Designing a minibinder against a CsoR family transcriptional regulator

The target is a bacterial CsoR family transcriptional regulator.

Target sequence: MEKECCCHKTKERDAKEYKDLCNRLSRIEGQIRGIKGMVEKDAYCIDILNQVSAAQSALNSFTKVLLDNHIKSCVVRDIKEGKDDTVEELVKTIGKFMR

Starting binder sequence: HDIVVEVEAPPGKVYVTGVFEEDGIVYIFIYVVPASDPYEIEFFVYLYDKATGEVTKVEDLDDDEDMEYYQRYLKKGDDHDLIGQIEARLIPR

This is the structural model for those sequences.
């Protein structure tokens, strides 16, 4: 179990998380392709912007899941072990996401 | 072509994010972004039968079944004229 951000996980848990993340990205990929197609066909601007808003929401949701997985697996353990730089890194990451 | 999809979901924003047609059935992909928690998007698949005019929600999708529908959409490509004929109405639960 080899591509986790900082902690090992069980194979079943990692596979489910990996699949969920990949499925989310596949949906976002389709949304971006759809937006490109709308631009190519000179679709109404507001309709394009509505689809952009939907894609932004999907990407934000993906980012939250990714951060949640990181917190659950790595940051909680590091905090219990007194690794203060992990907390500082988490605070910095949250600041970027919350903008 | 006037297709109305009523979506039972938490109050928020509703989007028709993709549509394709195959064998007389229109497959409609919908996102709901809840106002109370915009990170907890709900995904829906609806079918519109062109022969009957019936709109049906695809129930009890697991992740694999949901992705199977979505992979067909990705393969078919989006029908941009058809997506503009679909109105999604959120029915708050």
């Amino acid at each position: 179990m080899e591509k986790e951000c900082c902690c090992h996980k069980t194979k079943e848990r990692d596979a489910k998380e990996y699949k969920d993340l990949c499925n989310r990205l596949s949906r976002i990929e389709g949304q971006i392709r759809g937006i490109k197609g709308m631009v190519e066909k000179d679709a109404y601007c507001i309709d394009i912007l509505n689809q952009v808003s939907a894609a932004q929401s999907a990407l934000n949701s993906f980012t939250k899941v990714l951060l949640d997985n990181h917190i659950k697996s790595c940051v909680v353990r590091d905090i219990k072990e007194g690794k203060d730089d992990t907390v500082e890194e988490l605070v910095k990451t949250i600041g970027k996401f919350m903008r | 072509h006037d297709i109305v999809v009523e979506v039972e979901a938490p109050p928020g924003k509703v989007y028709v994010t993709g549509v394709f047609e195959e064998d007389g059935i229109v497959y409609i992909f919908i996102y709901v972004v809840p106002a109370s928690d915009p990170y907890e998007i709900e995904f829906f698949v609806y079918l519109y039968d062109k022969a009957t005019g019936e709109v049906t929600k695809v129930e009890d999708l697991d992740d694999d079944e949901d992705m199977e529908y979505y992979q067909r959409y990705l393969k078919k490509g989006d029908d941009h004229d058809l997506i503009g004929q679909i109105e999604a109405r959120l029915i708050p639960r």

Every structure and binding outcome here is computed, and none has been measured.

In the starting binder, Q71 grazes target S26, and the backbone of L74 hydrogen bonds to target R33. Is predicted binding enhanced by the Q71H+L74E variant? No, it is diminished. No reliable pose emerges, so contacts cannot tell us which mutation is responsible. The starting design remains the current lead.

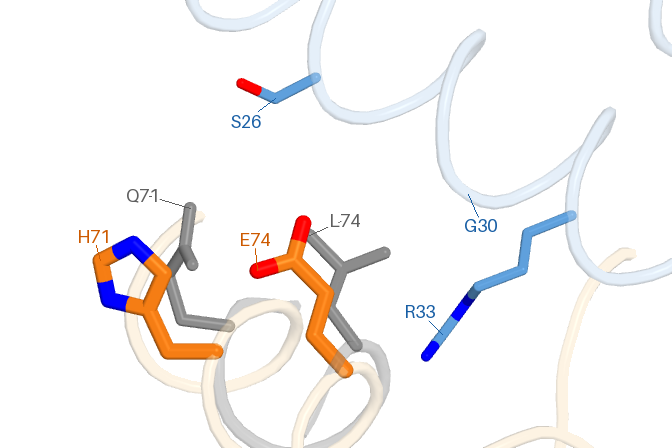
L74E and Q71H are laid onto the earlier pose near target S26, G30 and R33, with old side chains gray, new ones orange and target residues blue. The close-ups each come from a single predicted structure, whose polar contacts are dashed; a bond that most other predictions lack is treated as absent in the text.

Binder Y39 rests against target N60 and K64 and makes a backbone hydrogen bond to S61, while binder D63 brushes target N23. Does Y39Q+D63N strengthen binding? No, predicted binding stays about the same, and neither mutation is kept. Q39 retains the backbone bond and the K64 contact, and N63 has no steady partner. The aromatic ring at position 39 seems dispensable.

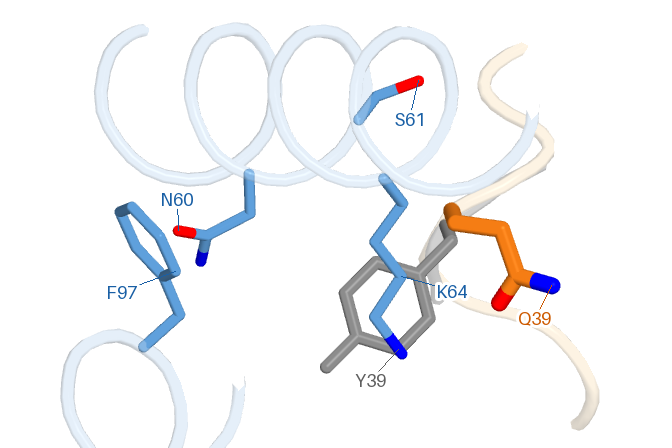
Y39Q is shown with target N60, S61, K64 and F97.

Binder I41 sits against target S57, A58 and S61, and binder M67 against target N23. What is the binding outcome of I41F+M67D? A predicted reduction, with no dependable pose. Phenylalanine may fit poorly against those small residues, and aspartate lacks methionine's nonpolar reach, but the two effects cannot be separated.

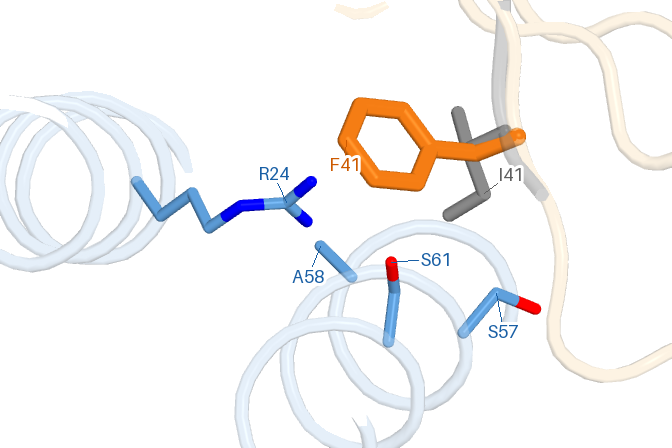
I41F is laid onto the earlier pose beside target R24, S57, A58 and S61.

Binder D66 forms a salt bridge with target R27, L74 bonds to target R33, and H80 lies across target G34, G37, M38 and K41. How would you characterise the impact of D66F+L74R+H80V on the bound state? It is predicted to be greatly destabilised, and the binder cannot be placed with confidence. Plausibly, R27 loses an acidic partner without a replacement, while the new arginine brings a like charge near R33.

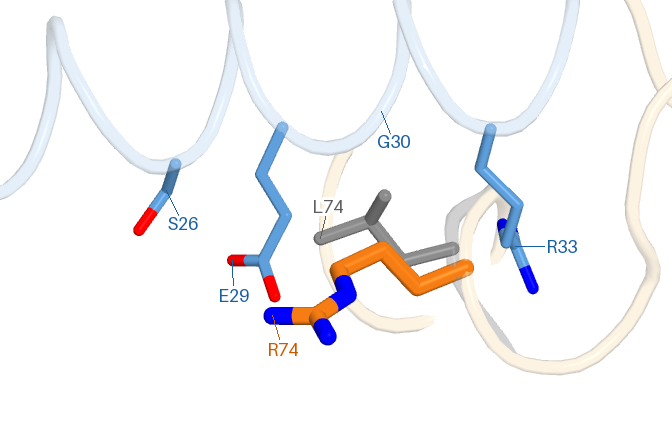
L74R is laid onto the earlier pose near target S26, E29, G30 and R33.

Binder Y31 touches and hydrogen bonds to target Q31, while D66 and L74 engage target R27 and R33. What is the effect of Y31M+D66F+L74F? Very unfavourable: predicted binding suffers badly, and the pose is uncertain. Removing a hydrogen bond and a salt bridge together may be costly, though no single mutation can be blamed.

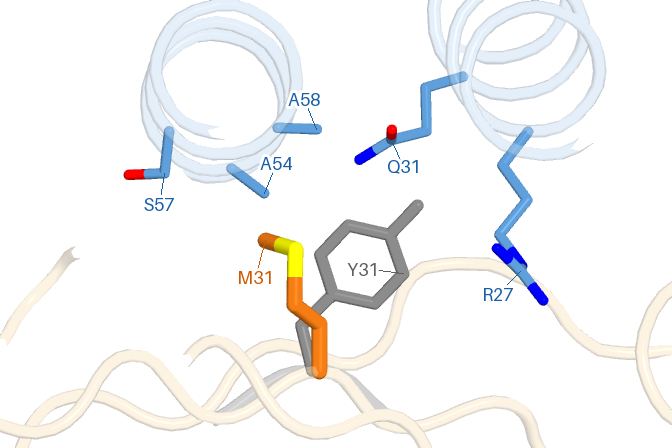
Y31M is laid onto the earlier pose among target R27, Q31, A54, S57 and A58.

Binder Y15 covers target N50, S53 and A54 and hydrogen bonds to S53, and binder D66 pairs with target R27. How does Y15L+D66Y alter recognition of the target? Predicted recognition worsens sharply, leaving no convincing complex. Leucine has neither tyrosine's broad ring nor its hydroxyl, and R27 again loses its counter-charge. Either loss could matter.

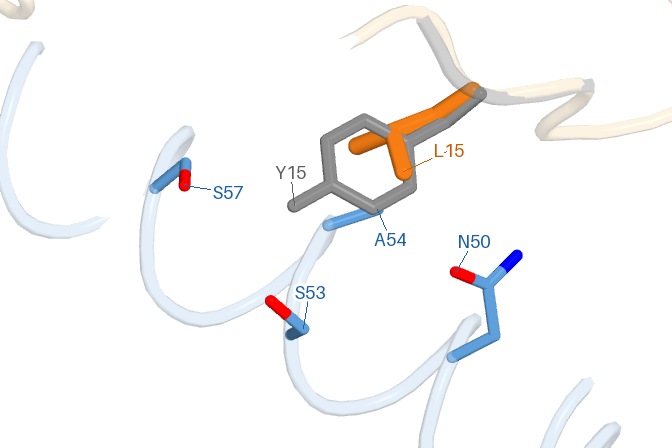
Y15L is laid onto the earlier pose beside target N50, S53, A54 and S57.

Neither K13 nor G84 of the binder makes steady contact with the target. Is predicted binding enhanced by K13R+G84R? Yes, it is enhanced, and this variant becomes the current lead. R13 lightly touches target N50 and S53, and R84 forms a salt bridge with target D47. The long side chains probably extend the interface without giving up an existing contact.

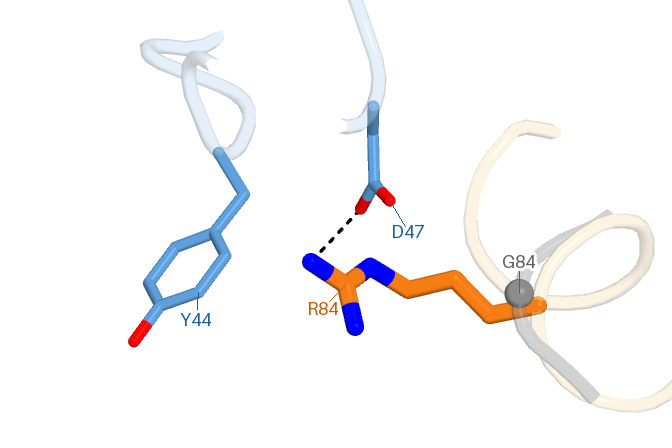
G84R is shown with target Y44 and D47.

Binder I41 still meets target S57, A58 and S61, and M67 meets target N23. Does I41G+M67E strengthen binding? No, predicted binding gets weaker. G41 only skims S61, and E67 only skims N23. Nearby, binder Y31 leaves target Q31 for S57, and binder V33 loses its contact with S57. Removing the isoleucine may leave a gap that unsettles its neighbours.

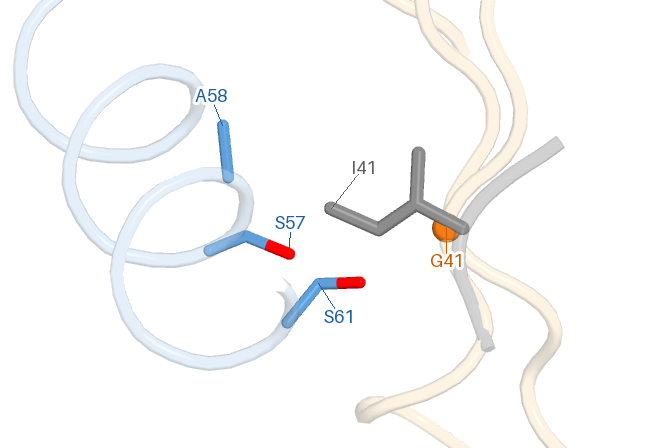
I41G is shown with target S57, A58 and S61.

Binder Y39 contacts target N60, S61 and K64, and binder D64 forms a salt bridge with target K19. What is the binding outcome of Y39D+D64Q? A predicted reduction. D39 keeps the backbone bond to S61 and the contact with K64, but Q64 has no lasting partner. Binder D37 gains a salt bridge to target K64, and L74 a contact with target G30, yet these do not compensate. Since glutamine was tolerated at position 39, the lost K19 bridge is a reasonable suspect.

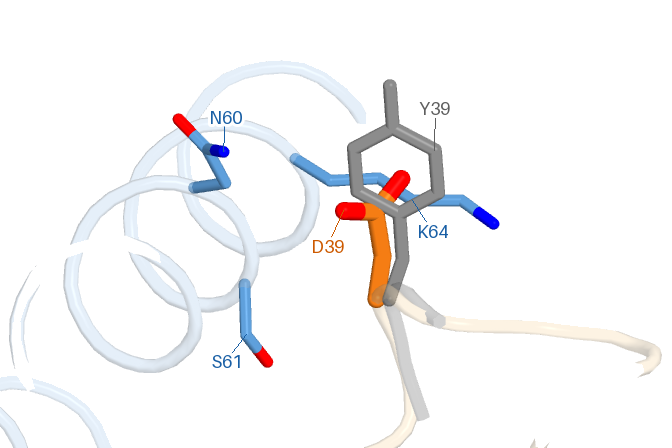
Y39D is shown with target N60, S61 and K64.

The backbone of binder L74 bonds to target R33, and binder R84 pairs with target D47. How does L74F+R84Q affect the bound state? The modelled complex is strongly destabilised, with no trustworthy pose. Glutamine cannot make the salt bridge, and a rigid ring at position 74 may crowd the target helix.

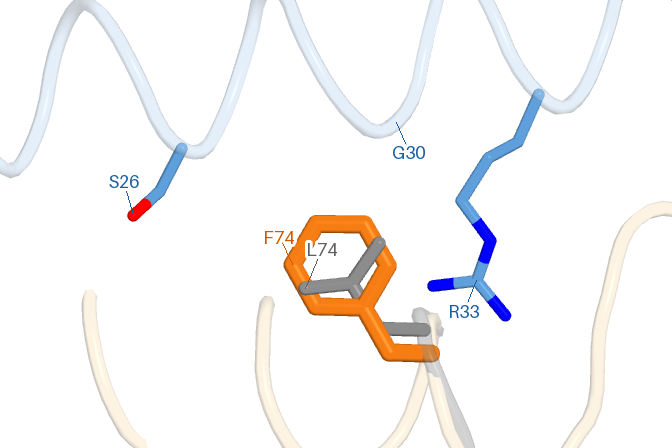
L74F is laid onto the earlier pose near target S26, G30 and R33.

Binder E40 forms a salt bridge with target K64, and binder F43 leans on target R27. How would you characterise the effect of E40K+F43I? Very unfavourable: predicted binding suffers greatly, and the binder's placement is unresolved. Lysine likely turns attraction to K64 into repulsion, while isoleucine may not reach R27 as well.

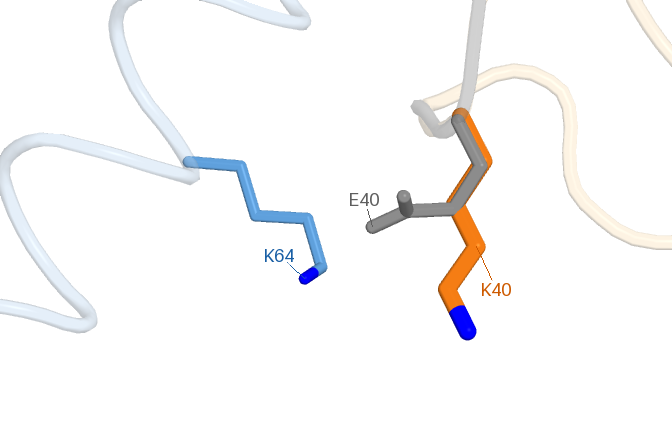
E40K is laid onto the earlier pose beside target K64.

Binder F43 and M67 lie against target R27 and N23, respectively. How does F43Y+M67L alter recognition? It is predicted to worsen greatly. There is no reliable pose to explain why, but an added hydroxyl or a branched side chain may be enough to spoil a close fit.

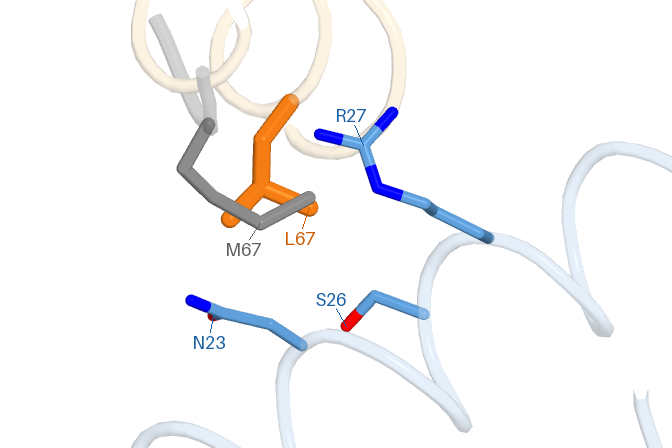
M67L is shown with target N23, S26 and R27.

In the current lead, Y31 touches target R27 and Q31 and hydrogen bonds to Q31, while D78 grazes target G34. Is predicted binding enhanced by Y31M+D78M? Yes, and this variant becomes the current lead. M31 settles against target A54, and M78 brushes target G34, M38 and Q51. Binder T17 now meets target Q31, and binder Y73 meets target G30. Flexible, nonpolar methionine may suit these surfaces. Y31M also appeared in a much poorer variant, so its companions evidently matter.

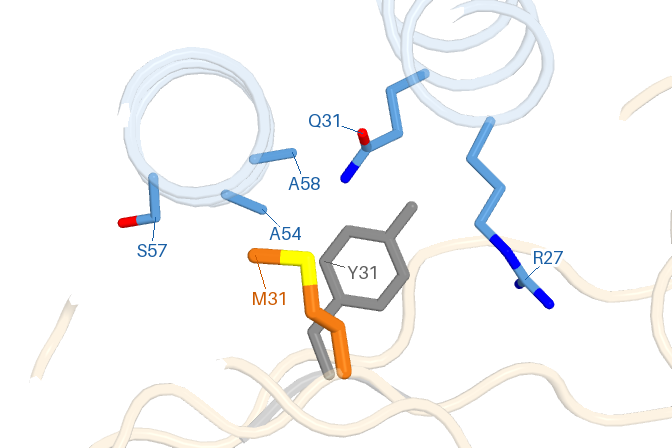
Y31M is shown with target R27, Q31, A54, S57 and A58.

With binder T17 against target Q31 and F43 against target R27, does T17S+F43M strengthen binding? No, binding is expected to get weaker. M43 still lies against R27, but S17 makes only glancing contact with target Q31 and Q51. Threonine's methyl group may supply useful packing, although losing the ring at position 43 could also contribute.

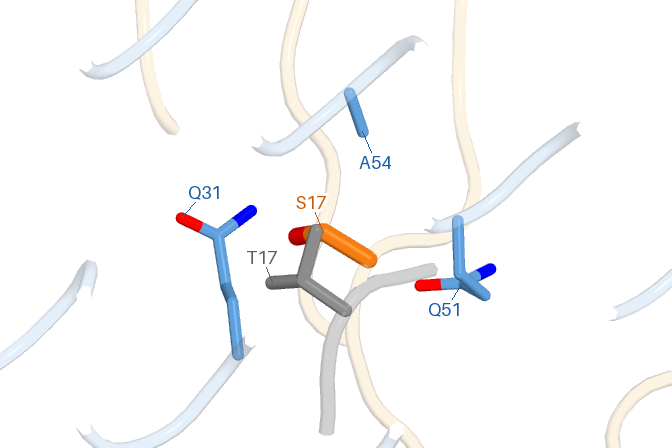
T17S is shown with target Q31, Q51 and A54.

Binder I41 now rests on target A58 and S61, and D66 still pairs with target R27. What is the binding outcome of I41R+D66L? A large predicted reduction, without a well-defined complex. Arginine is probably too long and too charged for the isoleucine's place, and nothing replaces the acid beside R27.

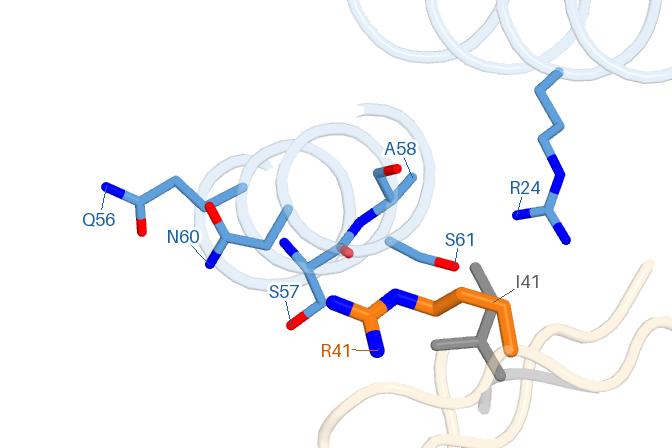
I41R is laid onto the earlier pose near target R24, S57, A58 and S61.

Binder H80 contacts target G37, M38 and K41, and D66 bridges to target R27. What impact does D66F+H80P have on the bound state? It is predicted to be severely destabilised, and no clear pose is found. Besides the lost salt bridge, proline may distort the binder's second helix, since it cannot donate a backbone hydrogen bond.

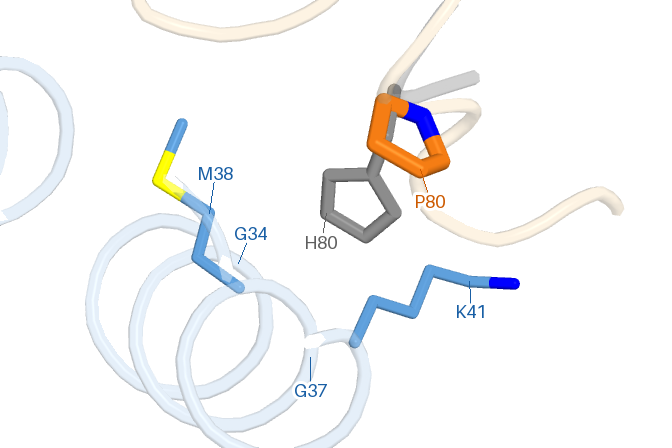
H80P is laid onto the earlier pose beside target G34, G37, M38 and K41.

Binder F43 and D66 both engage target R27, by packing and by charge respectively, while H80 lies on target G37, M38 and K41. What is the effect of F43E+D66F+H80Y? Favourable: predicted binding improves, and this variant becomes the current lead. E43 touches R27 and forms a salt bridge with it, F66 lies against R27, and Y80 rests on target M38. Binder D63 gains a salt bridge to R27 and a hydrogen bond to target N23, although binder Y73 and R84 lose their contacts with target G30 and D47.

The acid and the ring have in effect traded places. Every earlier variant that removed D66 supplied no new acid, which may explain why D66F is accommodated here. The share of each mutation remains unknown.

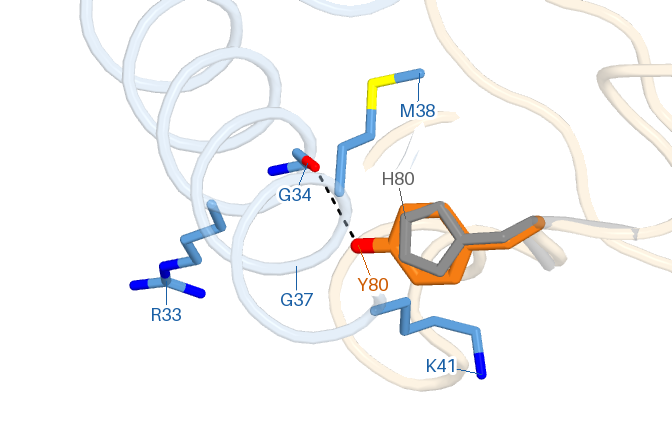
H80Y is shown with target R33, G34, G37, M38 and K41.

Binder T17 touches target Q31, and E43 pairs with target R27. How does T17I+E43K alter recognition? Predicted recognition worsens drastically, with no credible pose, and the current lead stands. Lysine probably repels R27, and the larger isoleucine may crowd Q31.

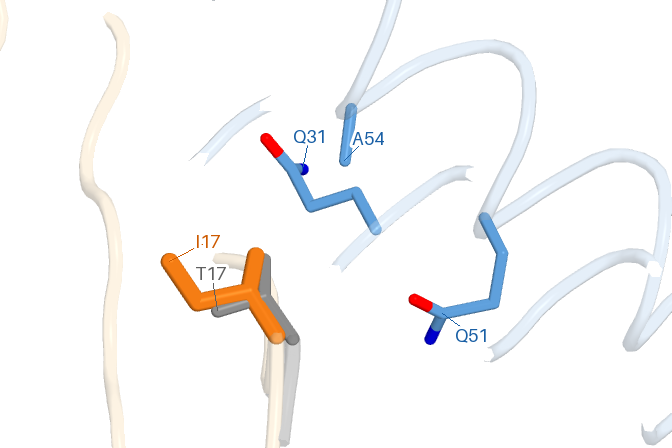
T17I is laid onto the earlier pose near target Q31, Q51 and A54.

The best design overall carries K13R+Y31M+F43E+D66F+D78M+H80Y+G84R. It is predicted to bind far better than the start, and its interface is modelled with confidence.

Final binder sequence: HDIVVEVEAPPGRVYVTGVFEEDGIVYIFIMVVPASDPYEIEEFVYLYDKATGEVTKVEDLDDDEFMEYYQRYLKKGMDYDLIRQIEARLIPR

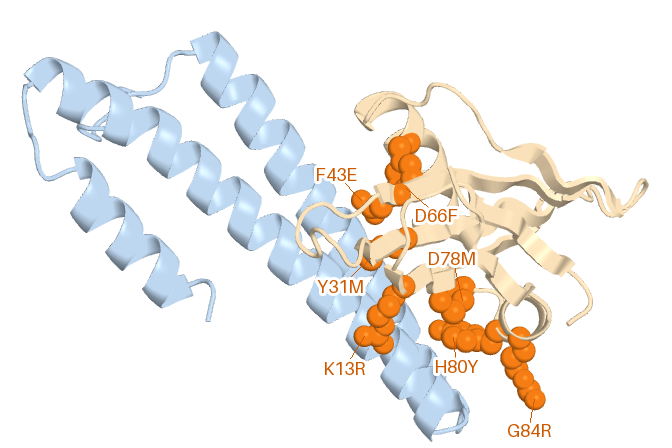
The final complex shows the target in pale blue and the binder in pale orange, with side chains that differ from the start as orange spheres.

So what does this target want from a binder? The predictions favour surrounding target R27 with both negative charge and packing. Binder E43 and D63 supply the acids, while F66, M67 and Y70 supply the nonpolar surface, with Y70 also hydrogen bonding to the R27 backbone. They also favour keeping acids at binder positions 40 and 64, opposite target K64 and K19.

Along the target helix from N50 to K64, the favoured design has binder R13 and Y15 hydrogen bonding to target S53, and the moderately sized nonpolar M31, V33 and I41 covering target A54, S57, A58 and S61. The backbones of binder V16 and Y39 bond to target Q51 and S61, and position 39 also accepts glutamine. Elsewhere, binder T17 fits against target Q31, and Y80 against target M38.

The predictions argue against removing an acid near target R27 without replacing it, placing lysine at binder position 40 or 43, shrinking Y15, greatly changing the size of I41, or putting proline at position 80. Every variant that replaces binder T17, M67 or L74 also fares worse. Because all these mutations come in combinations, the evidence for the overall pattern is stronger than for any single residue.